A phenylalanine on one strand of the target, a bacterial secretion system C-terminal sorting domain-containing protein, offered a flat, nonpolar face to the starting nanobody. Nearby lay a tyrosine, a lysine and a short alanine-methionine-glycine loop. All structures and binding effects described here were computed, and none was measured.

Target sequence: MEKIYDALLAGDPSDAVVASEYILGSAYPNPFNPETSLTLALPQTARADVIVYNAMGRQVAVLNQGILPAGQHNLVFNGSNLSSGVYFVTAQIAGQTSQVQKIVLMK

Starting nanobody sequence: QVQLQESGGGLVQAGGSLRLSCAASGSSSNFALMGWYRQAPGKQRELVAAIFLAGKALYANSVKGRFTISRDNAANTVYLQMNSLKPEDTAVYYCNVIRFEDISDNSEYWGQGTQVTVSS

This is the structural model for those sequences.
Amino acid sequence: MEKIYDALLAGDPSDAVVASEYILGSAYPNPFNPETSLTLALPQTARADVIVYNAMGRQVAVLNQGILPAGQHNLVFNGSNLSSGVYFVTAQIAGQTSQVQKIVLMK
Amino acid sequence: QVQLQESGGGLVQAGGSLRLSCAASGSSSNFALMGWYRQAPGKQRELVAAIFLAGKALYANSVKGRFTISRDNAANTVYLQMNSLKPEDTAVYYCNVIRFEDISDNSEYWGQGTQVTVSS
């Protein structure tokens, strides 16, 4: 791979940034106050729905919902108007990758 | 310390059904999130379904309409009813649970896994 992250292998072509897998990276910082960032890696243009729920399962944020181009995308979650506690970032990527990660807001 | 016991895996023909169970012991409190992941050979582990304490369920798009997750909070047990199984559902299925308020890295627990094999 030949882009932001040279450790990634170029598939066939030539491309600028080539992720090898559909991945939502770990939130950093975590714990956070009040903002954290996640890197979304897409090997191809794809739909990525990234939604944050509180510990009771209520949706509190949408970080992305729709199609994004191939490459790396920085998603920011801001908890300024939320209570300290546990939150879950969920991701449905390209209809085939599903992830959940726990993040902790500590004001 | 939490211990997870999975059961219900096995071999089934395409179109068949299985029900997975996972009982958590060693915790006096309920979990914020209980769920199932799966990993097929050569693939990364992926979320199949998760269910919050209050009953909100999340599903991977590949299993929506075919799988149903549920939990029994009194028994600290999570279930996965798997209907209309396809060969591509073949994987090791792992139970996963996550505590509410623990800010430490020790808030998430994994089972040992149970094999599900769907023959064509």
């Amino acid at each position: 791979m030949e882009k932001i992250y040279d450790a990634l292998l170029a598939g066939d072509p030539s491309d600028a940034v080539v992720a090898s897998e559909y991945i939502l990276g770990s939130a950093y910082p975590n714990p956070f106050n009040p903002e954290t960032s996640l890197t979304l890696a897409l090997p191809q243009t794809a739909r990525a729905d990234v939604i944050v729920y509180n510990a009771m399962g209520r949706q509190v944020a949408v970080l992305n919902q729709g199609i994004l181009p191939a490459g790396q995308h920085n998603l920011v979650f801001n908890g300024s108007n939320l209570s300290s506690g546990v939150y879950f970032v969920t991701a449905q990527i390209a209809g085939q990758t599903s992830q959940v990660q726990k993040i902790v807001l500590m004001k | 310390q939490v211990q997870l016991q999975e059961s219900g895996g096995g071999l089934v023909q395409a179109g068949g059904s299985l029900r997975l169970s996972c009982a958590a012991s060693g915790s006096s409190s309920n979990f914020a999130l209980m769920g199932w992941y799966r990993q097929a050979p050569g693939k990364q582990r992926e979320l199949v379904a998760a269910i919050f304490l209050a009953g909100k369920a999340l599903y991977a798009n590949s299993v929506k309409g075919r799988f149903t997750i549920s939990r029994d909070n009194a028994a600290n047990t999570v279930y996965l009813q798997m209907n209309s199984l396809k060969p591509e559902d073949t994987a090791v299925y792992y139970c996963n649970v996550i505590r509410f308020e623990d800010i430490s890295d020790n808030s998430e627990y994994w089972g040992q896994g149970t094999q599900v094999t769907v023959s064509s």

Residues were numbered sequentially along each chain, not by an antibody scheme. In the starting model, the nanobody's A32 and L33 (CDR1), F52 (CDR2) and I98 (CDR3) gathered around that phenylalanine, target F88. Other CDR2 and CDR3 residues reached target Y53, A55 to G57 and K102, and the framework made further contacts. Each design added one nanobody mutation to the best design so far, initially the starting sequence, and was compared with it.

With A32D in CDR1, predicted binding was much weaker. The alanine had rested against target F88, whereas the aspartate design could not be placed reliably on the target. A charged group was probably costly to bury beside that nonpolar ring.

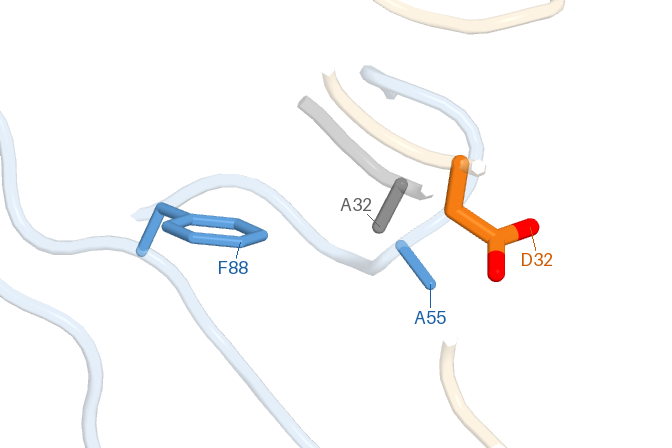
A32D near target A55 and F88, with the old side chain gray, the new one orange and target residues blue. Here and below, any dashes link polar atoms that lie close in one sampled model; the text follows the consensus of the predictions, so the two can differ.

F100L in CDR3 left predicted binding essentially unchanged. The phenylalanine had covered target A55 and M56, while leucine only grazed A55. This aromatic contact apparently contributed little.

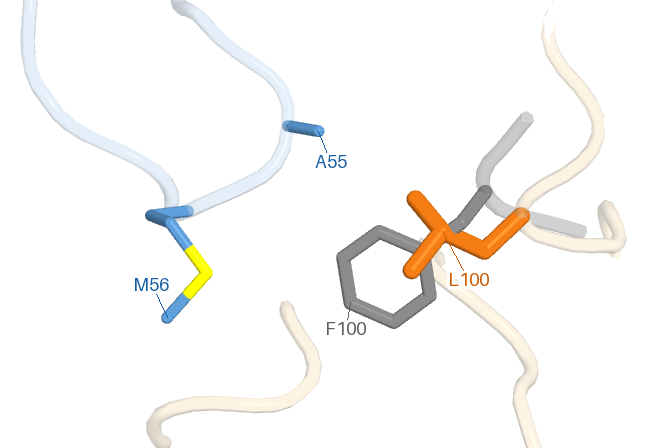
F100L beside target A55 and M56.

Computed binding went down sharply with L58P in CDR2. Leucine had lain against target Y53 and T90, but proline kept no consistent contact, although nanobody K56 now reached Y53. Proline likely removed useful nonpolar surface and may also have strained the backbone.

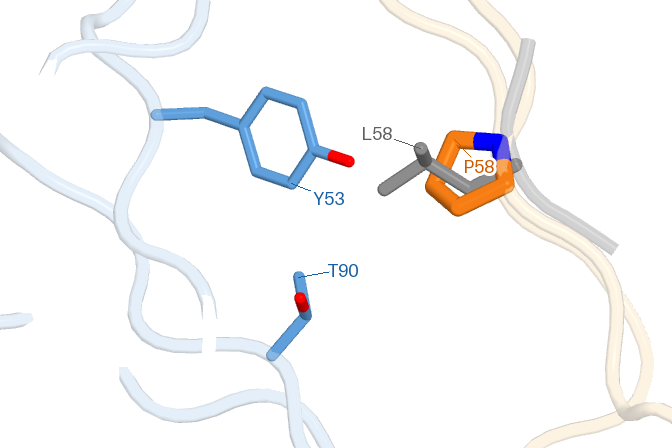
L58P with target Y53 and T90.

A54N in CDR2 was predicted to improve binding, and this became the best design so far. Alanine had only brushed target M56. Asparagine nestled against M56 and G57 and hydrogen-bonded to their backbone, and its own main chain bonded to that of M56. Nanobody L53 and K56 also gained contacts with target M56 and Y53, respectively. In the framework, L47 lost its hydrogen bond to target S98 and its contact with V100, and N61 lost its bond to Q92. Pairing a small amide with the loop's exposed backbone seemed to outweigh those losses.

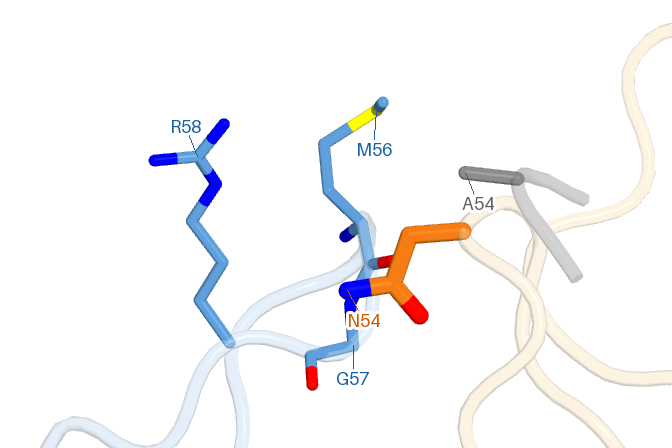
A54N beside target M56, G57 and R58.

On the A54N background, F52S in CDR2 greatly reduced predicted binding. Phenylalanine had spanned target Y53, M56, G57 and F88, and with serine no dependable binding arrangement emerged. A small polar side chain presumably left this largely nonpolar space unfilled.

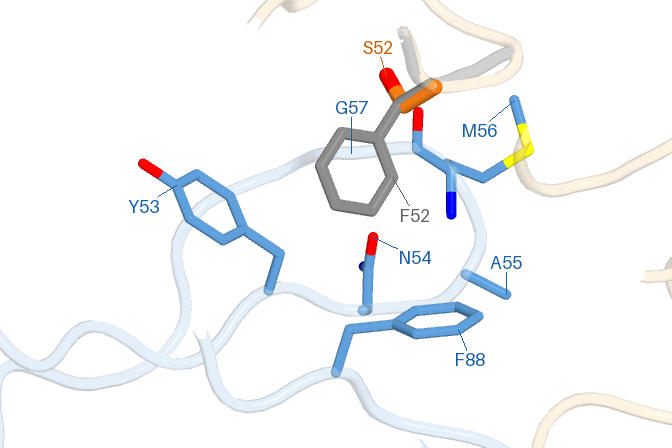
F52S laid onto the earlier design's pose, with target Y53, M56, G57 and F88.

Predicted binding was weaker with L58Q. Glutamine stayed against target T90 but replaced leucine's nonpolar contact with Y53 by a hydrogen bond. Together with the proline result, this suggested that covering the tyrosine mattered more than bonding to it.

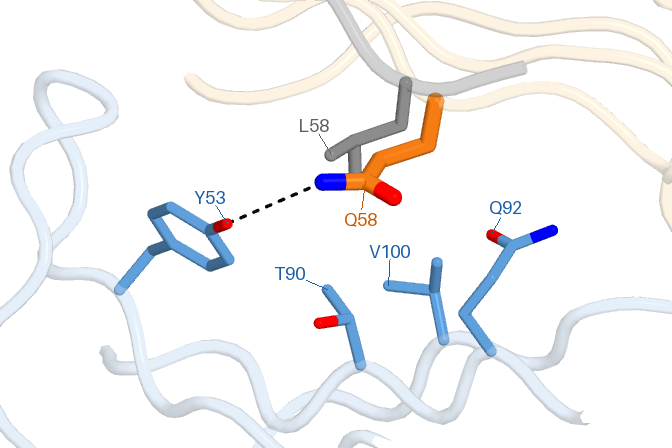
L58Q among target Y53, T90, Q92 and V100.

S107G in CDR3 made no appreciable difference to computed binding. Serine's hydrogen bond to target K102 gave way to a faint contact, so that bond appeared dispensable.

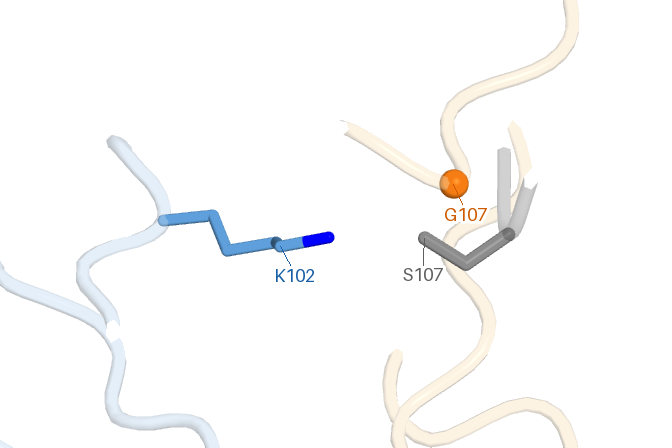
S107G near target K102.

For I103V, also in CDR3, predicted binding stayed about level. Isoleucine made only marginal contact with target V104 and M106 in the best design so far, and valine just reached V104. There was probably little to lose by shortening this side chain.

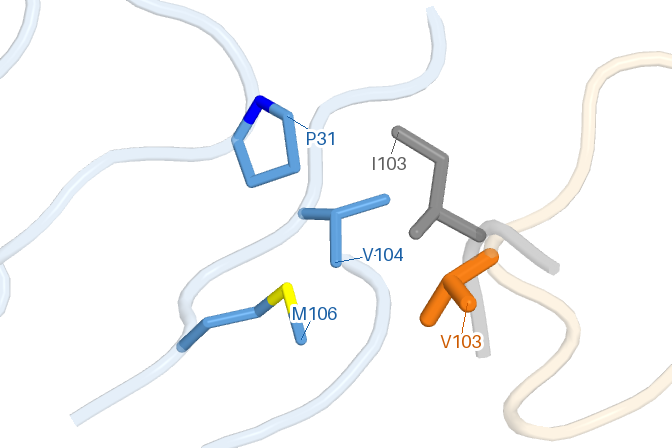
I103V with target P31, V104 and M106.

Computed binding held steady with Y59I in CDR2. Tyrosine had skimmed target Q92 and S98, and the isoleucine design formed a hydrogen bond to Q92 involving backbone. Neither the lost ring nor the added bond had an evident effect.

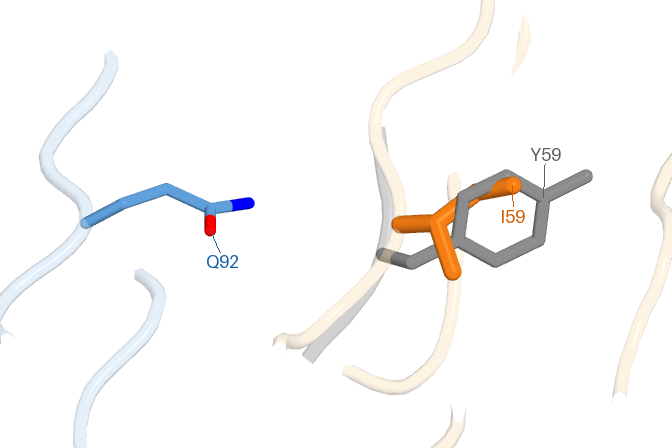
Y59I near target Q92.

I98L in CDR3 was predicted to impair binding. Both side chains lay against target F88, although nanobody N61 lost a contact with target G95. Leucine's different branching may have fitted the ring less well, but the contacts did not settle the cause.

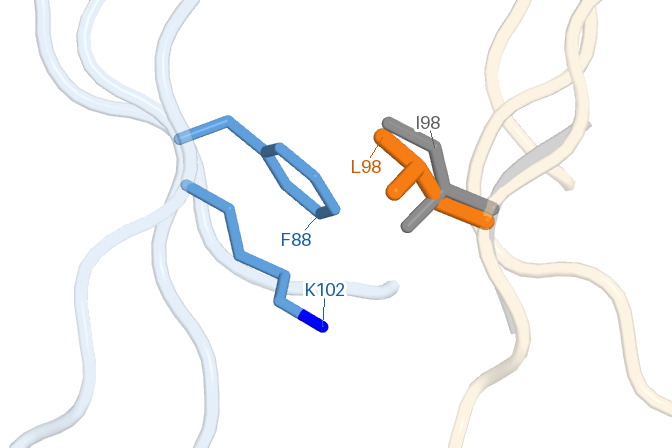
I98L beside target F88 and K102.

Computed binding went down with S107A. Alanine lost the hydrogen bond to target K102 and kept no regular contact, and the nanobody sat differently on the target. Because glycine had given up the same bond without penalty, the altered pose was a more plausible explanation than the missing bond alone.

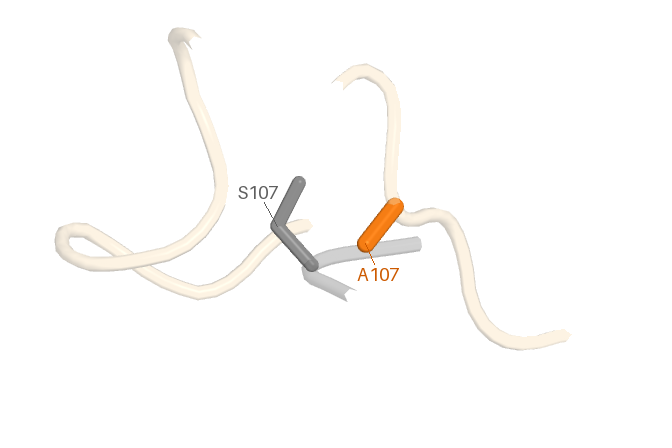
S107A, with the earlier nanobody laid onto the new pose and no target residue close enough to draw.

F52R made predicted binding far weaker. The phenylalanine's contacts with target Y53, M56, G57 and F88 were replaced by no trustworthy arrangement. Arginine offered bulk, but its charge and flexibility were probably ill suited to a space lined by aromatic rings.

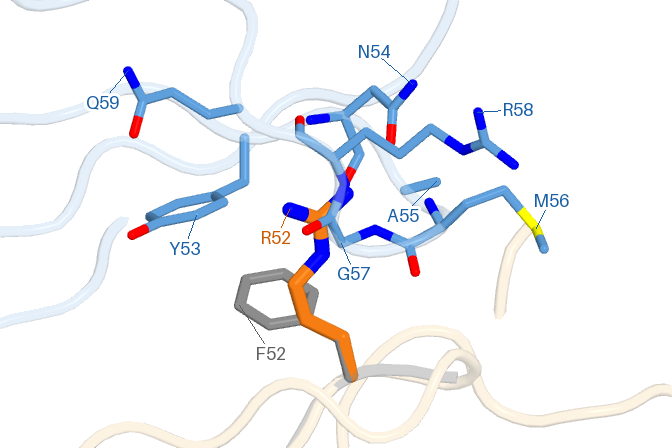
F52R laid onto the earlier design's pose, with target Y53 and A55 to R58.

Predicted binding was essentially unchanged by Y59N. Like tyrosine, asparagine lay just within reach of target Q92 and S98. With aromatic, aliphatic and polar residues performing alike, this side chain seemed peripheral.

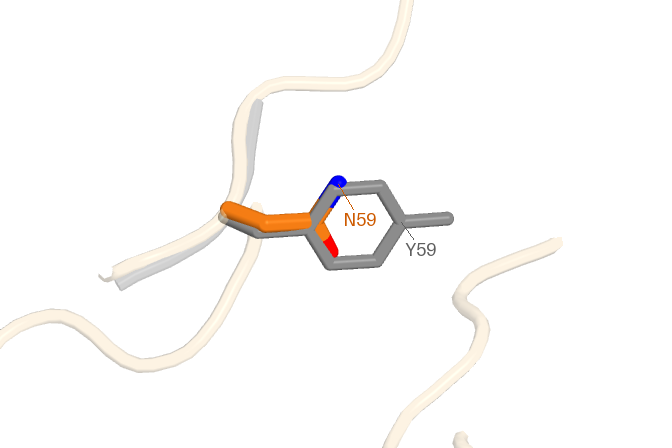
Y59N, with no target residue close enough to draw.

With F52I, computed binding fell steeply. The design could not be positioned with any certainty, so none of the ring's contacts with target Y53, M56, G57 and F88 could be confirmed. Nonpolar character alone was apparently insufficient here.

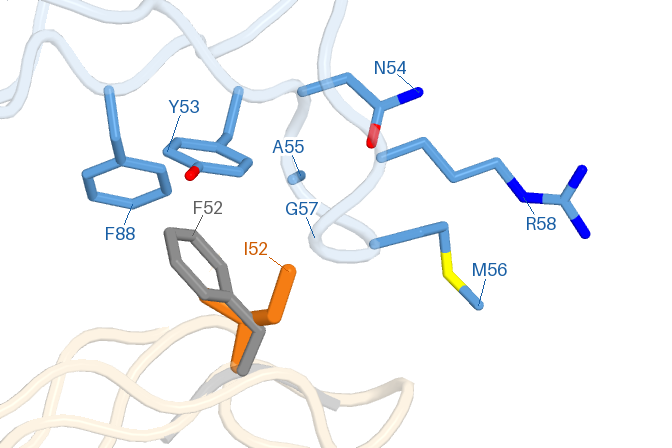
F52I laid onto the earlier design's pose, with target Y53, M56, G57 and F88.

L53M in CDR2 had no clear effect on predicted binding. Leucine and methionine both leaned on target M56, consistent with a contact that either medium-sized nonpolar side chain could supply.

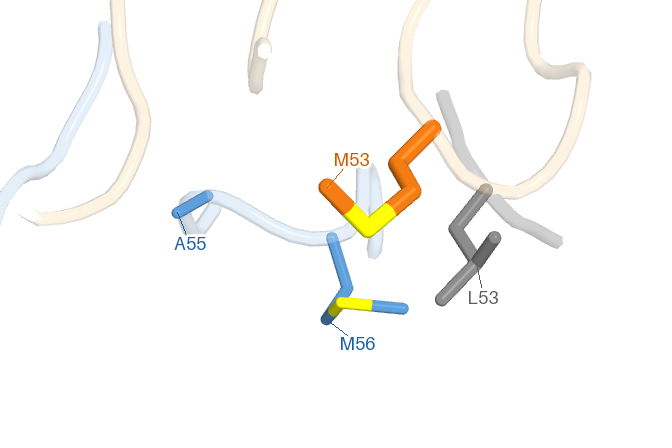
L53M beside target A55 and M56.

K56P in CDR2 was predicted to impair binding severely. Lysine had lain along target Y53, whereas proline only brushed target M56 and G57. Nanobody N54 also lost its main-chain hydrogen bond with M56 and its close fit against M56 and G57. Proline, which is rigid and lacks a backbone NH, probably distorted the turn that presented N54.

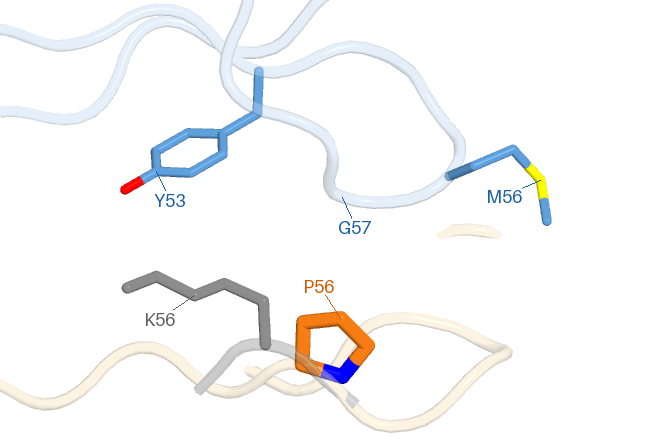
K56P with target Y53, M56 and G57.

Predicted binding was much reduced by F52L. Leucine retained the contacts with target Y53, G57 and F88 but lost M56, while nanobody N61 exchanged its contact with target G95 for a hydrogen bond to the backbone of I93. Taken with serine, arginine and isoleucine, this pointed to a need for a broad, flat ring at position 52.

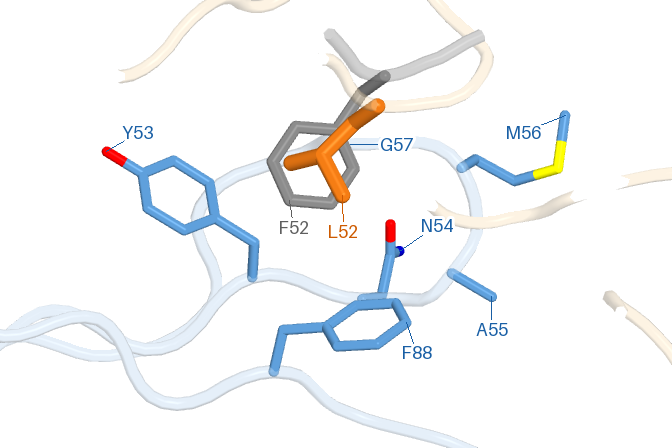
F52L among target Y53, M56, G57 and F88.

L33I in CDR1 gave weaker predicted binding. Both isomers contacted target F88, so the contacts did not explain the difference. Branching closer to the backbone may have worsened the fit.

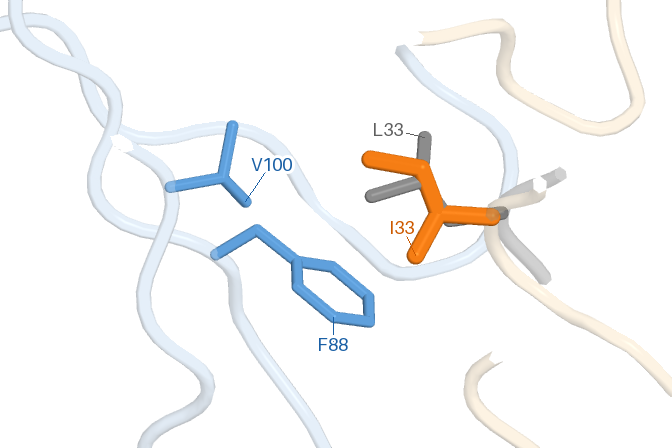
L33I beside target F88 and V100.

Computed binding went up with I98Y, which was carried forward. Isoleucine had contacted target F88 alone in the A54N design, whereas tyrosine reached both F88 and K102. Nanobody E101 gained a contact with target A55 and a hydrogen bond to the backbone of V86, and E46 met target T97. The ring likely bridged the phenylalanine and the lysine's long side chain better than either aliphatic residue. Nanobody N61 again lost target G95, suggesting that this loss alone had not caused the decline with I98L.

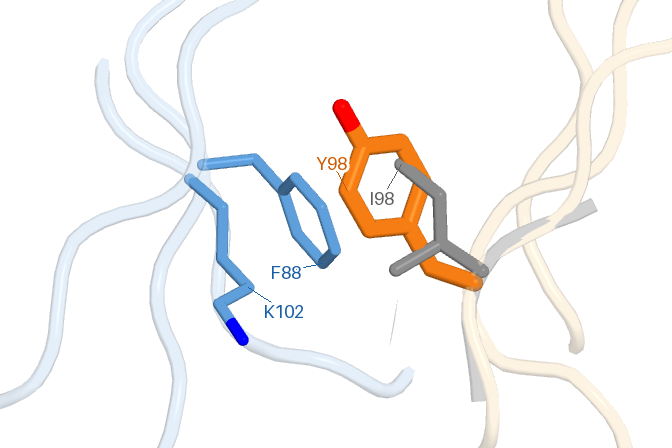
I98Y beside target F88 and K102.

The best design overall was A54N/I98Y. Its predicted binding was far stronger than that of the starting nanobody, and its interface was modelled with confidence.

Final nanobody sequence: QVQLQESGGGLVQAGGSLRLSCAASGSSSNFALMGWYRQAPGKQRELVAAIFLNGKALYANSVKGRFTISRDNAANTVYLQMNSLKPEDTAVYYCNVYRFEDISDNSEYWGQGTQVTVSS

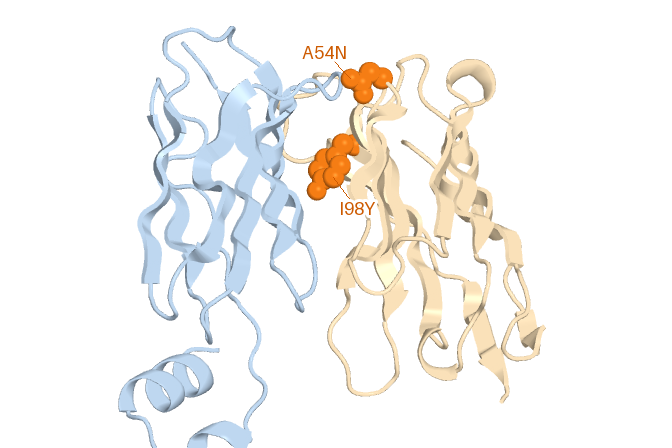
The final complex, with the target pale blue, the nanobody pale orange and the A54N/I98Y side chains as orange spheres.

Overall, the predictions favored a closely fitted, largely nonpolar cluster around target F88. Nanobody position 52 needed phenylalanine, among the residues tried, to span F88, Y53 and the M56-G57 loop. Tyrosine was preferred at 98, where it reached target F88 and K102, with leucine at 33 and the small, uncharged alanine at 32. In CDR2, the models also favored asparagine at 54 to hydrogen-bond to the target loop's backbone, lysine over proline at 56, and leucine at 58 against target Y53 and T90.

Nanobody positions 53, 59, 100 and 103 tolerated the substitutions tried, and 107 accepted glycine but not alanine. The predictions argued against charge at 32 or 52, smaller side chains at 52, glutamine at 58 and proline at 56 or 58. Even exchanges of leucine and isoleucine beside target F88 lowered computed binding, suggesting that this site selected for shape as well as hydrophobicity.